# A helical minibinder against transcription elongation factor GreA

The site considered here, on transcription elongation factor GreA from the SAR202 cluster, poses a problem of mixed chemistry. It is built largely of loops, where nonpolar proline rings lie among serines, lysines and backbone groups able to form hydrogen bonds. A partner must cover the nonpolar parts without leaving polar groups buried and unpaired.

Target sequence: MAEPTYLTSEGLAKLREEAEVFRTARRQGVAARIQRANSIGGTVDNAEYEEAKKEQAFIEGHILDLAKIINNAKIIDTSRKPSGVVQIGSKVKVLNQNKNIQVVYQILGSPETNPSKGRISNLSPIGSALLGKQIGDVAVVQVPAGTINLEILEIK

Starting 66-residue binder: SEYPEYELFLSNMGYDDEAIDEFLRELRKMSEEERERKLRKLLRYFGVEDEELIEEFIEEVMEELR

Structure prediction before any mutation:
Amino acid sequence: MAEPTYLTSEGLAKLREEAEVFRTARRQGVAARIQRANSIGGTVDNAEYEEAKKEQAFIEGHILDLAKIINNAKIIDTSRKPSGVVQIGSKVKVLNQNKNIQVVYQILGSPETNPSKGRISNLSPIGSALLGKQIGDVAVVQVPAGTINLEILEIK
Amino acid sequence: SEYPEYELFLSNMGYDDEAIDEFLRELRKMSEEERERKLRKLLRYFGVEDEELIEEFIEEVMEELR
Repeated sequence: MAEPTYLTSEGLAKLREEAEVFRTARRQGVAARIQRANSIGGTVDNAEYEEAKKEQAFIEGHILDLAKIINNAKIIDTSRKPSGVVQIGSKVKVLNQNKNIQVVYQILGSPETNPSKGRISNLSPIGSALLGKQIGDVAVVQVPAGTINLEILEIK
Repeated sequence: SEYPEYELFLSNMGYDDEAIDEFLRELRKMSEEERERKLRKLLRYFGVEDEELIEEFIEEVMEELR
């Protein structure tokens, strides 16, 4: 059985909106592109037609991918009070003991991951190492840059 | 005036300044095809699945390597 995709309610709403845009505006736009390419007539350069067909295949594939994620989504509650233990959805302030800096991570499902903004996957090395930890614990994490030690300061 | 997104990414994933410099130095030794494969593998390792984010990251790193 496939594991669920964890999403915030906002993340699910954004994916549903993206799917609607693809099913309506994007699908219609590429259909018009194909129609125009066919209307050139004569000794037609088929490059525009082929590009439009490639875009159409991408649009249809993306619609299916979004539908699968949406159908397999499990909503995480990011508004609940902190539990004292790091969970999916938690915002976790840590001390990176190697650099002696504080970093805030939010542990989310892969579709909402953006490490440059501190949003990390529950399945990533840092995310998985933080899950289940409590304030004062030190997570020892192997990343390509080496081993990092993350002391948990705060869980929200 | 702004930090490059790829540096923020790497910093949040535990890279210090020296590790970022070494990361870029190693990439400079590779062909463009090897760079792209390595970058995609790295992004997948850190759990990034959003293709737009992946392409933006790769483009930014490639521009830095020019």

All structures and binding outcomes here are computed, not measured. Each round makes substitutions in the template, the best design so far, which is initially the starting binder.

Round 1. Grafting L42V onto the template loosens its predicted grip on the target. Binder L42, in helix 3, packs against target P144, whereas valine makes no steady contact. The shorter side chain probably cannot reach the proline ring.

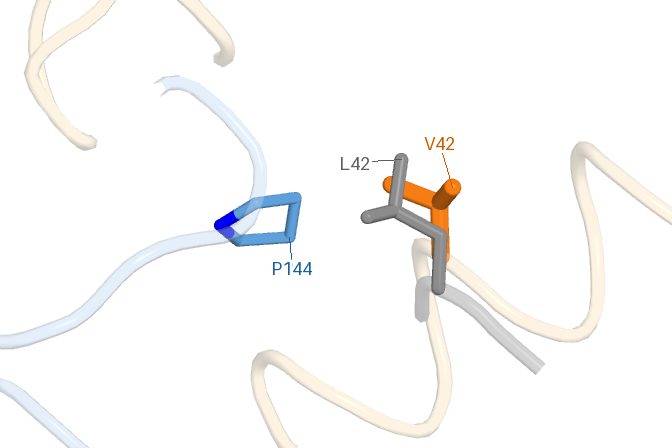
L42V beside target P144, with the old side chain gray, the new one orange and target residues blue. Throughout, dashed lines are the polar contacts of just the one model drawn; the discussion ignores those that don't recur across predictions.

Round 2. With V48I, the modelled interaction suffers. Either side chain at this binder loop position touches target P115, but binder F9 loses its contact with target S116. The extra carbon may disturb the fit nearby.

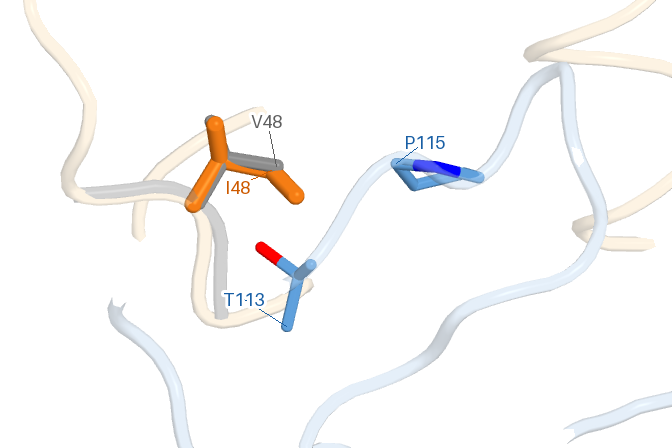
V48I with target T113 and P115.

Round 3. For Y45H, the computed verdict is a loss. Binder Y45, in helix 3, lies against target P125 and P144 and hydrogen-bonds to the backbone of target Q142. Histidine keeps the proline contacts but drops that bond, suggesting that tyrosine's reach and hydroxyl matter.

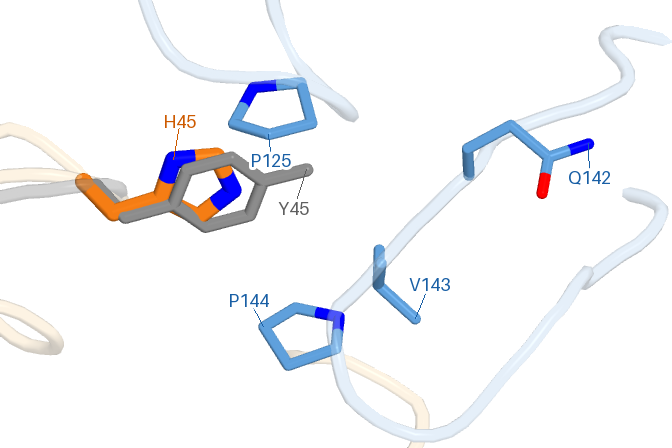
Y45H with target P125, Q142, V143 and P144.

Round 4. The E49D form is predicted to grip about as tightly as the template, which is retained. This binder loop residue touches target S110 as either acid, so its length seems unimportant.

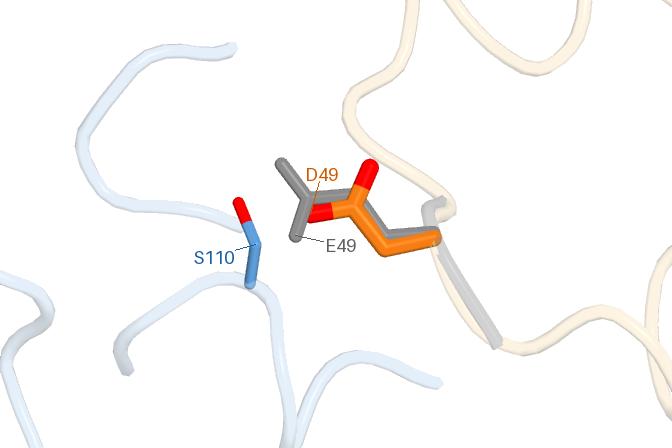
E49D beside target S110.

Round 5. Introducing E49Q leaves the predicted grip essentially unchanged, and the template stands. Glutamine keeps the contact with target S110 and adds target P111. Neither that addition nor the lost charge appears to count for much.

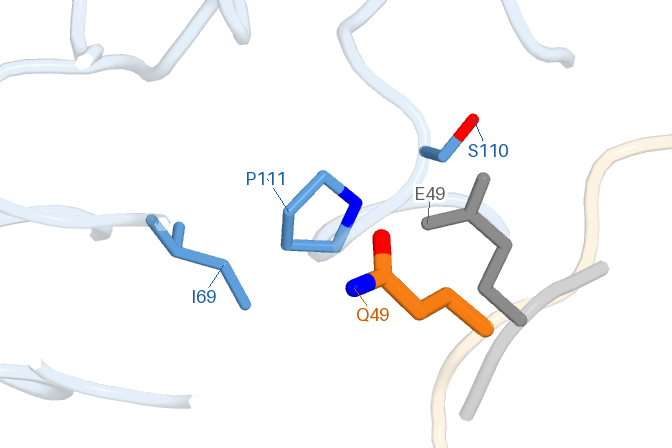
E49Q with target I69, S110 and P111.

Round 6. The computed interaction suffers with Y45Q+F46A. In binder helix 3, glutamine loses the tyrosine's contacts, and alanine gives up the phenylalanine's packing on target V143 and P144, merely grazing other residues. Contacts also rearrange around binder helix 1. Lost aromatic surface is a plausible cause, though the two substitutions cannot be separated here.

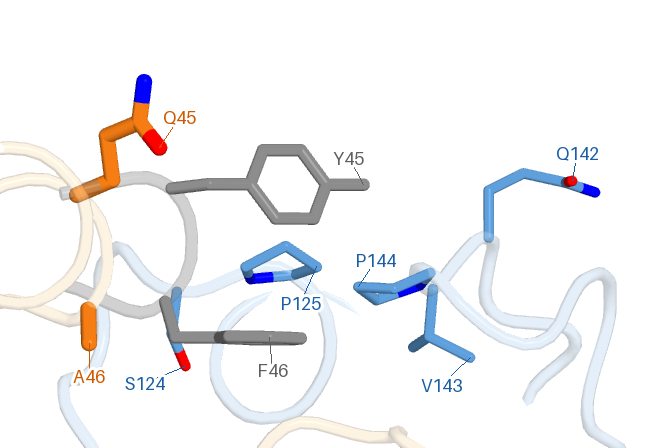
Y45Q+F46A with target S124, P125, Q142, V143 and P144.

Round 7. M13Y brings a large predicted loss. Binder M13, in helix 1, rests on target P115 and I126; tyrosine keeps both and also reaches target I120. Despite the added contact, a rigid ring with a polar tip may fit this nonpolar spot poorly.

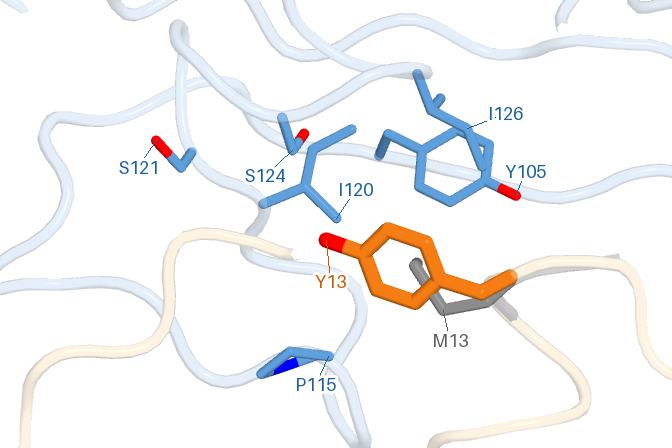
M13Y with surrounding target residues, including P115, I120 and I126.

Round 8. The Y15V+L53Y form is expected to grip far less tightly. In the template, binder loop residue Y15 touches target A145 and hydrogen-bonds through its backbone to target K99, while binder L53, in helix 4, meets target N114. The variant has no reliably modelled placement, so contacts cannot apportion the blame.

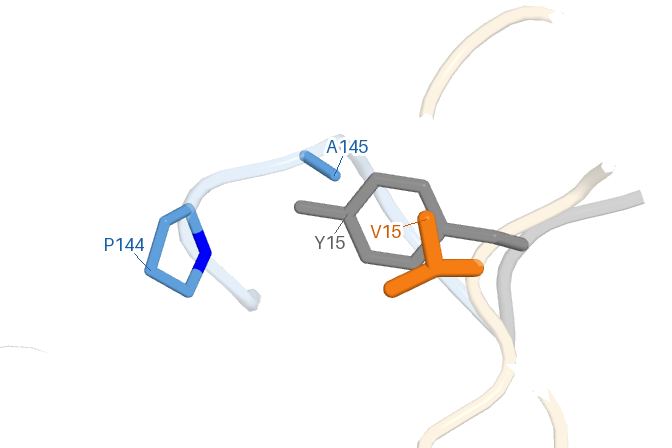
Y15V beside target P144 and A145.

Round 9. Adding K38R makes no appreciable difference to the predicted grip, and it is not kept. Neither lysine nor arginine at this position in binder helix 3 touches the target steadily, and the charge is conserved.

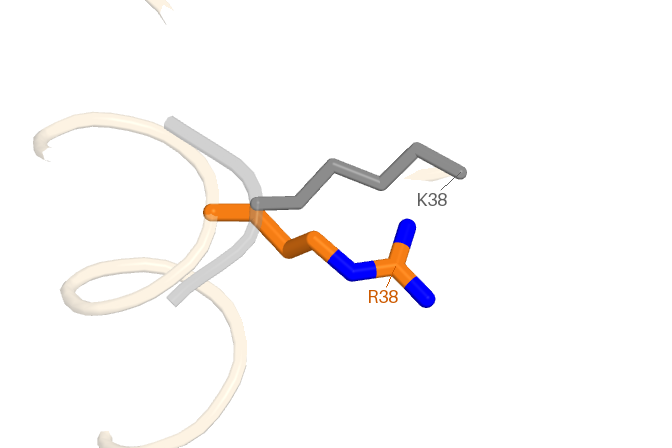
K38R, with no target residue close enough to be drawn.

Round 10. The modelled interaction suffers badly with N12W. Binder N12, in helix 1, hydrogen-bonds to the backbone of target P115 and S116, and through its own backbone to target Y105. Tryptophan keeps the Y105 bond and spreads over target V103 to Y105, P115, S116 and G118, but forfeits the other bonds; binder M13 also leaves target I126. Broader packing apparently cannot replace a small amide paired with the target's backbone.

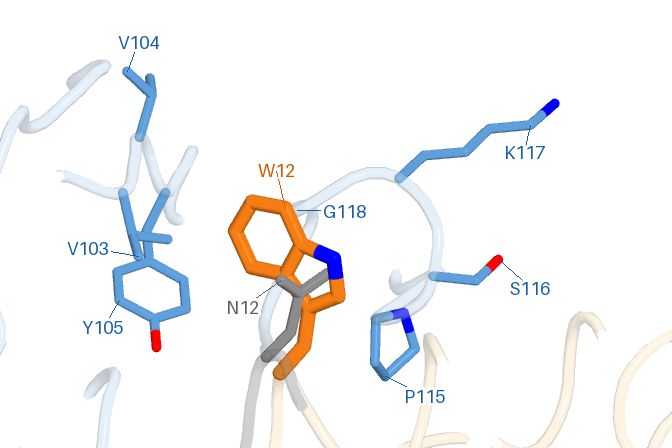
N12W with target V103 to Y105 and P115 to G118.

Round 11. For L53S, the predicted verdict is a loss. Serine makes no steady contact where the binder's leucine packs on target N114, probably because it is too short to cover that loop.

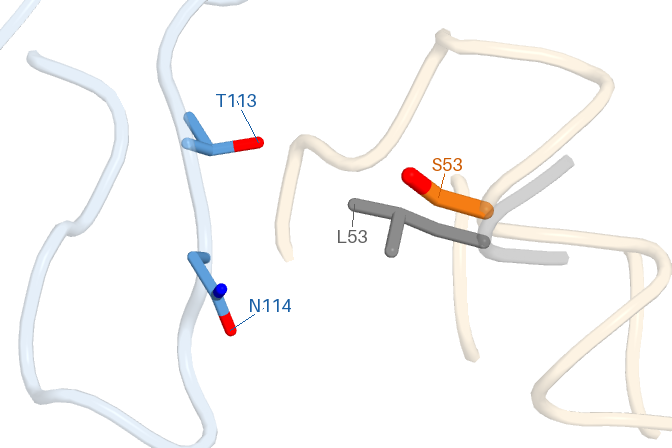
L53S with target T113 and N114.

Round 12. The F46D form grips less tightly in the prediction. Aspartate abandons target V143 and P144, only brushing target P115, S121, S124 and P125. The binder shifts, and its S11 loses a hydrogen bond to target K99. A short, charged group seems ill suited to this largely nonpolar patch.

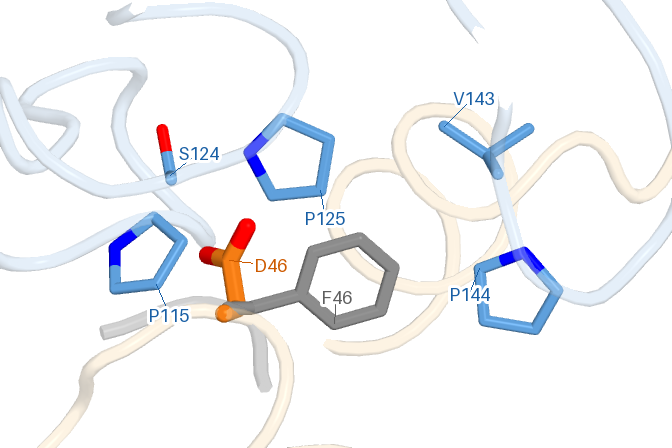
F46D with target P115, S124, P125, V143 and P144.

Round 13. Placing M13R in the template greatly loosens the predicted grip. No dependable binding arrangement emerges to compare with methionine's packing on target P115 and I126. As with tyrosine, a larger side chain with a polar end may be hard to accommodate there.

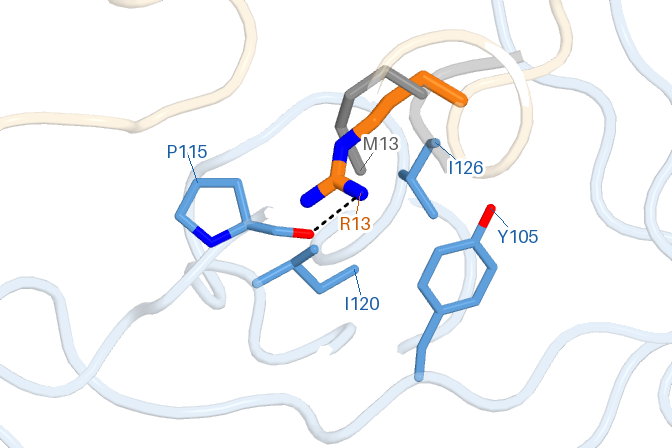
M13R with target Y105, P115, I120 and I126.

Round 14. With L53R, the computed interaction suffers. Arginine still touches target N114 and adds a hydrogen bond to the backbone of target T113, while binder F46 gains target P125. These contacts do not explain the loss, but together with serine the result suggests a preference for nonpolar leucine.

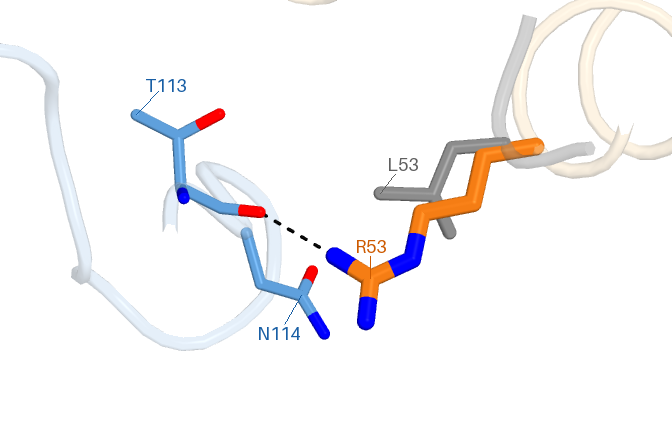
L53R with target T113 and N114.

Round 15. Y15L yields a large computed loss. The model no longer settles on a placement, leaving the contacts with target K99 and A145 unconfirmed. Since leucine could make the same backbone hydrogen bond, the tyrosine side chain presumably matters, perhaps by shaping the binder's loop. The change at position 15 could likewise account for round 8.

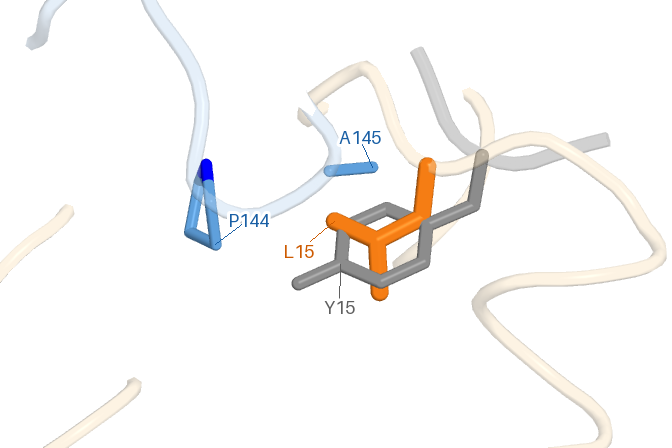
Y15L beside target P144 and A145.

Round 16. The E51Y form is predicted to grip more tightly and becomes the template. Binder E51, in helix 4, has no steady target contact, whereas tyrosine packs against target F22, F58 and H62. Ring-to-ring packing on this separate patch may supply the gain.

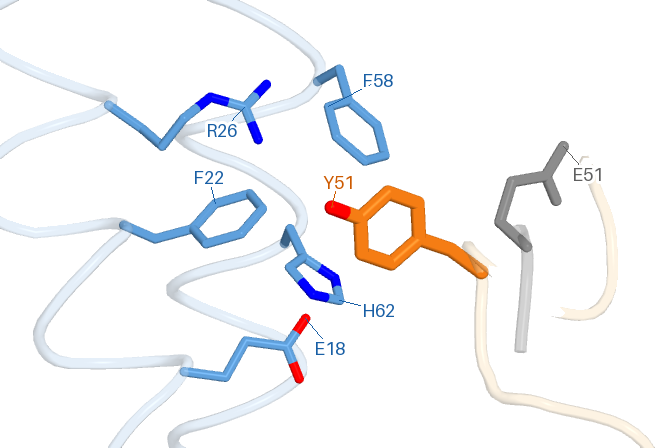
E51Y with target E18, F22, R26, F58 and H62.

Round 17. Grafting G47H onto the new template improves its predicted grip, and it is carried forward. The binder's loop glycine only skims target S110, T113 and S121; histidine packs on target L123. Binder D16 gains contact with target K99, and binder F46 with target P125, although binder E5 loses a salt bridge to target K117. Covering the leucine plausibly outweighs that loss.

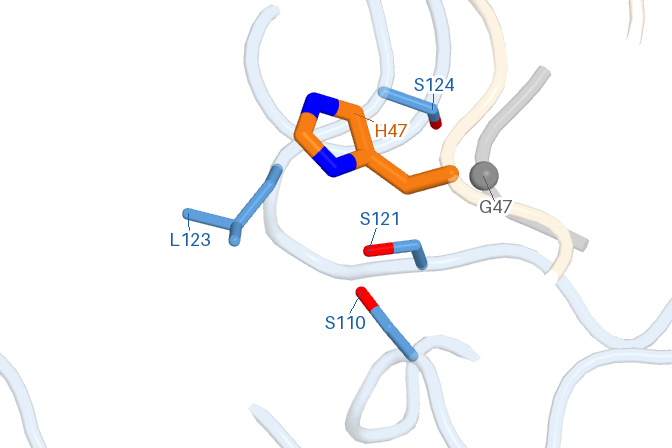
G47H with target S110, S121, L123 and S124.

Round 18. The modelled interaction benefits from F9T+M13L, and both join the template. These positions in binder helix 1 touch target P115 before and after, while binder F46 now reaches target I126. More compact side chains may let the phenylalanine settle closer, but neither substitution can be credited alone.

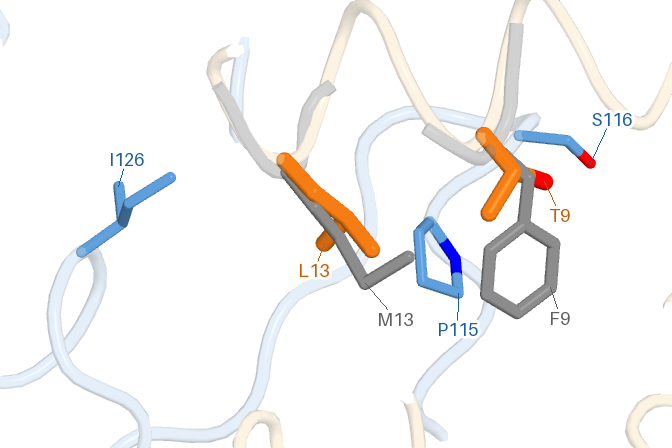
F9T+M13L with target P115, S116 and I126.

Round 19. For L8I, the computed verdict is neutral, so leucine stays. Both isomers pack against target S116 from binder helix 1, suggesting that the position of the branch matters little.

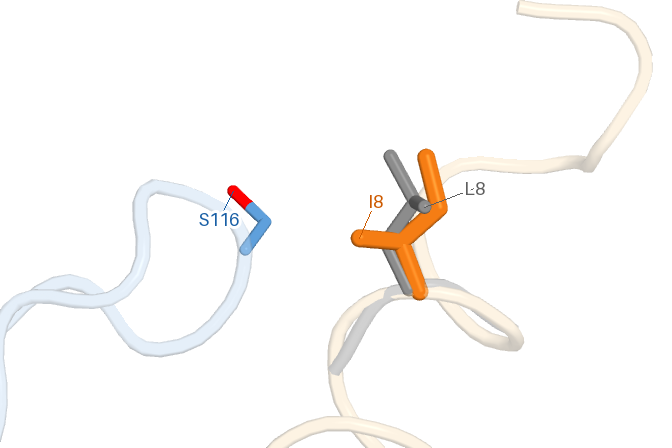
L8I beside target S116.

The best design overall is the template from round 18, carrying F9T+M13L+G47H+E51Y. It is predicted to bind far better than the starting binder, with a confidently modelled interface.

Final binder: SEYPEYELTLSNLGYDDEAIDEFLRELRKMSEEERERKLRKLLRYFHVEDYELIEEFIEEVMEELR

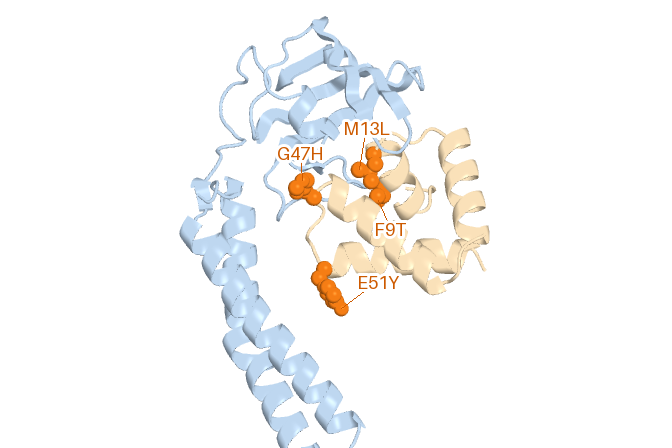
The final complex, with the target pale blue, the binder pale orange and side chains that differ from the start as orange spheres.

The predictions favor a binder that covers the target's prolines with well-fitted side chains. Around target P125, I126, V143 and P144, they favor the long aliphatic reach of binder L42 and the rings of binder Y45 and F46. Against target P115, they favor compact residues: binder V48, and T9 with L13, tested only as a pair. Binder N12 supplies a small amide that pairs with the target's backbone. Binder Y15 is best kept as tyrosine near target A145, and binder L53 as leucine against target N114.

Histidine at binder position 47 is favored for covering target L123. Tyrosine at binder position 51 is also favored, although its contacts with the target's aromatic patch do not persist in the final model, leaving its role uncertain. Binder positions 8, 38 and 49 tolerate the conservative substitutions tried.

The predictions argue against shortening binder residues 42, 45 and 46, placing bulky or charged groups at 12 or 13, enlarging 48, making 15 aliphatic or making 53 polar. On this surface, added contacts alone do not ensure tighter predicted binding; size and polarity must also suit the spot.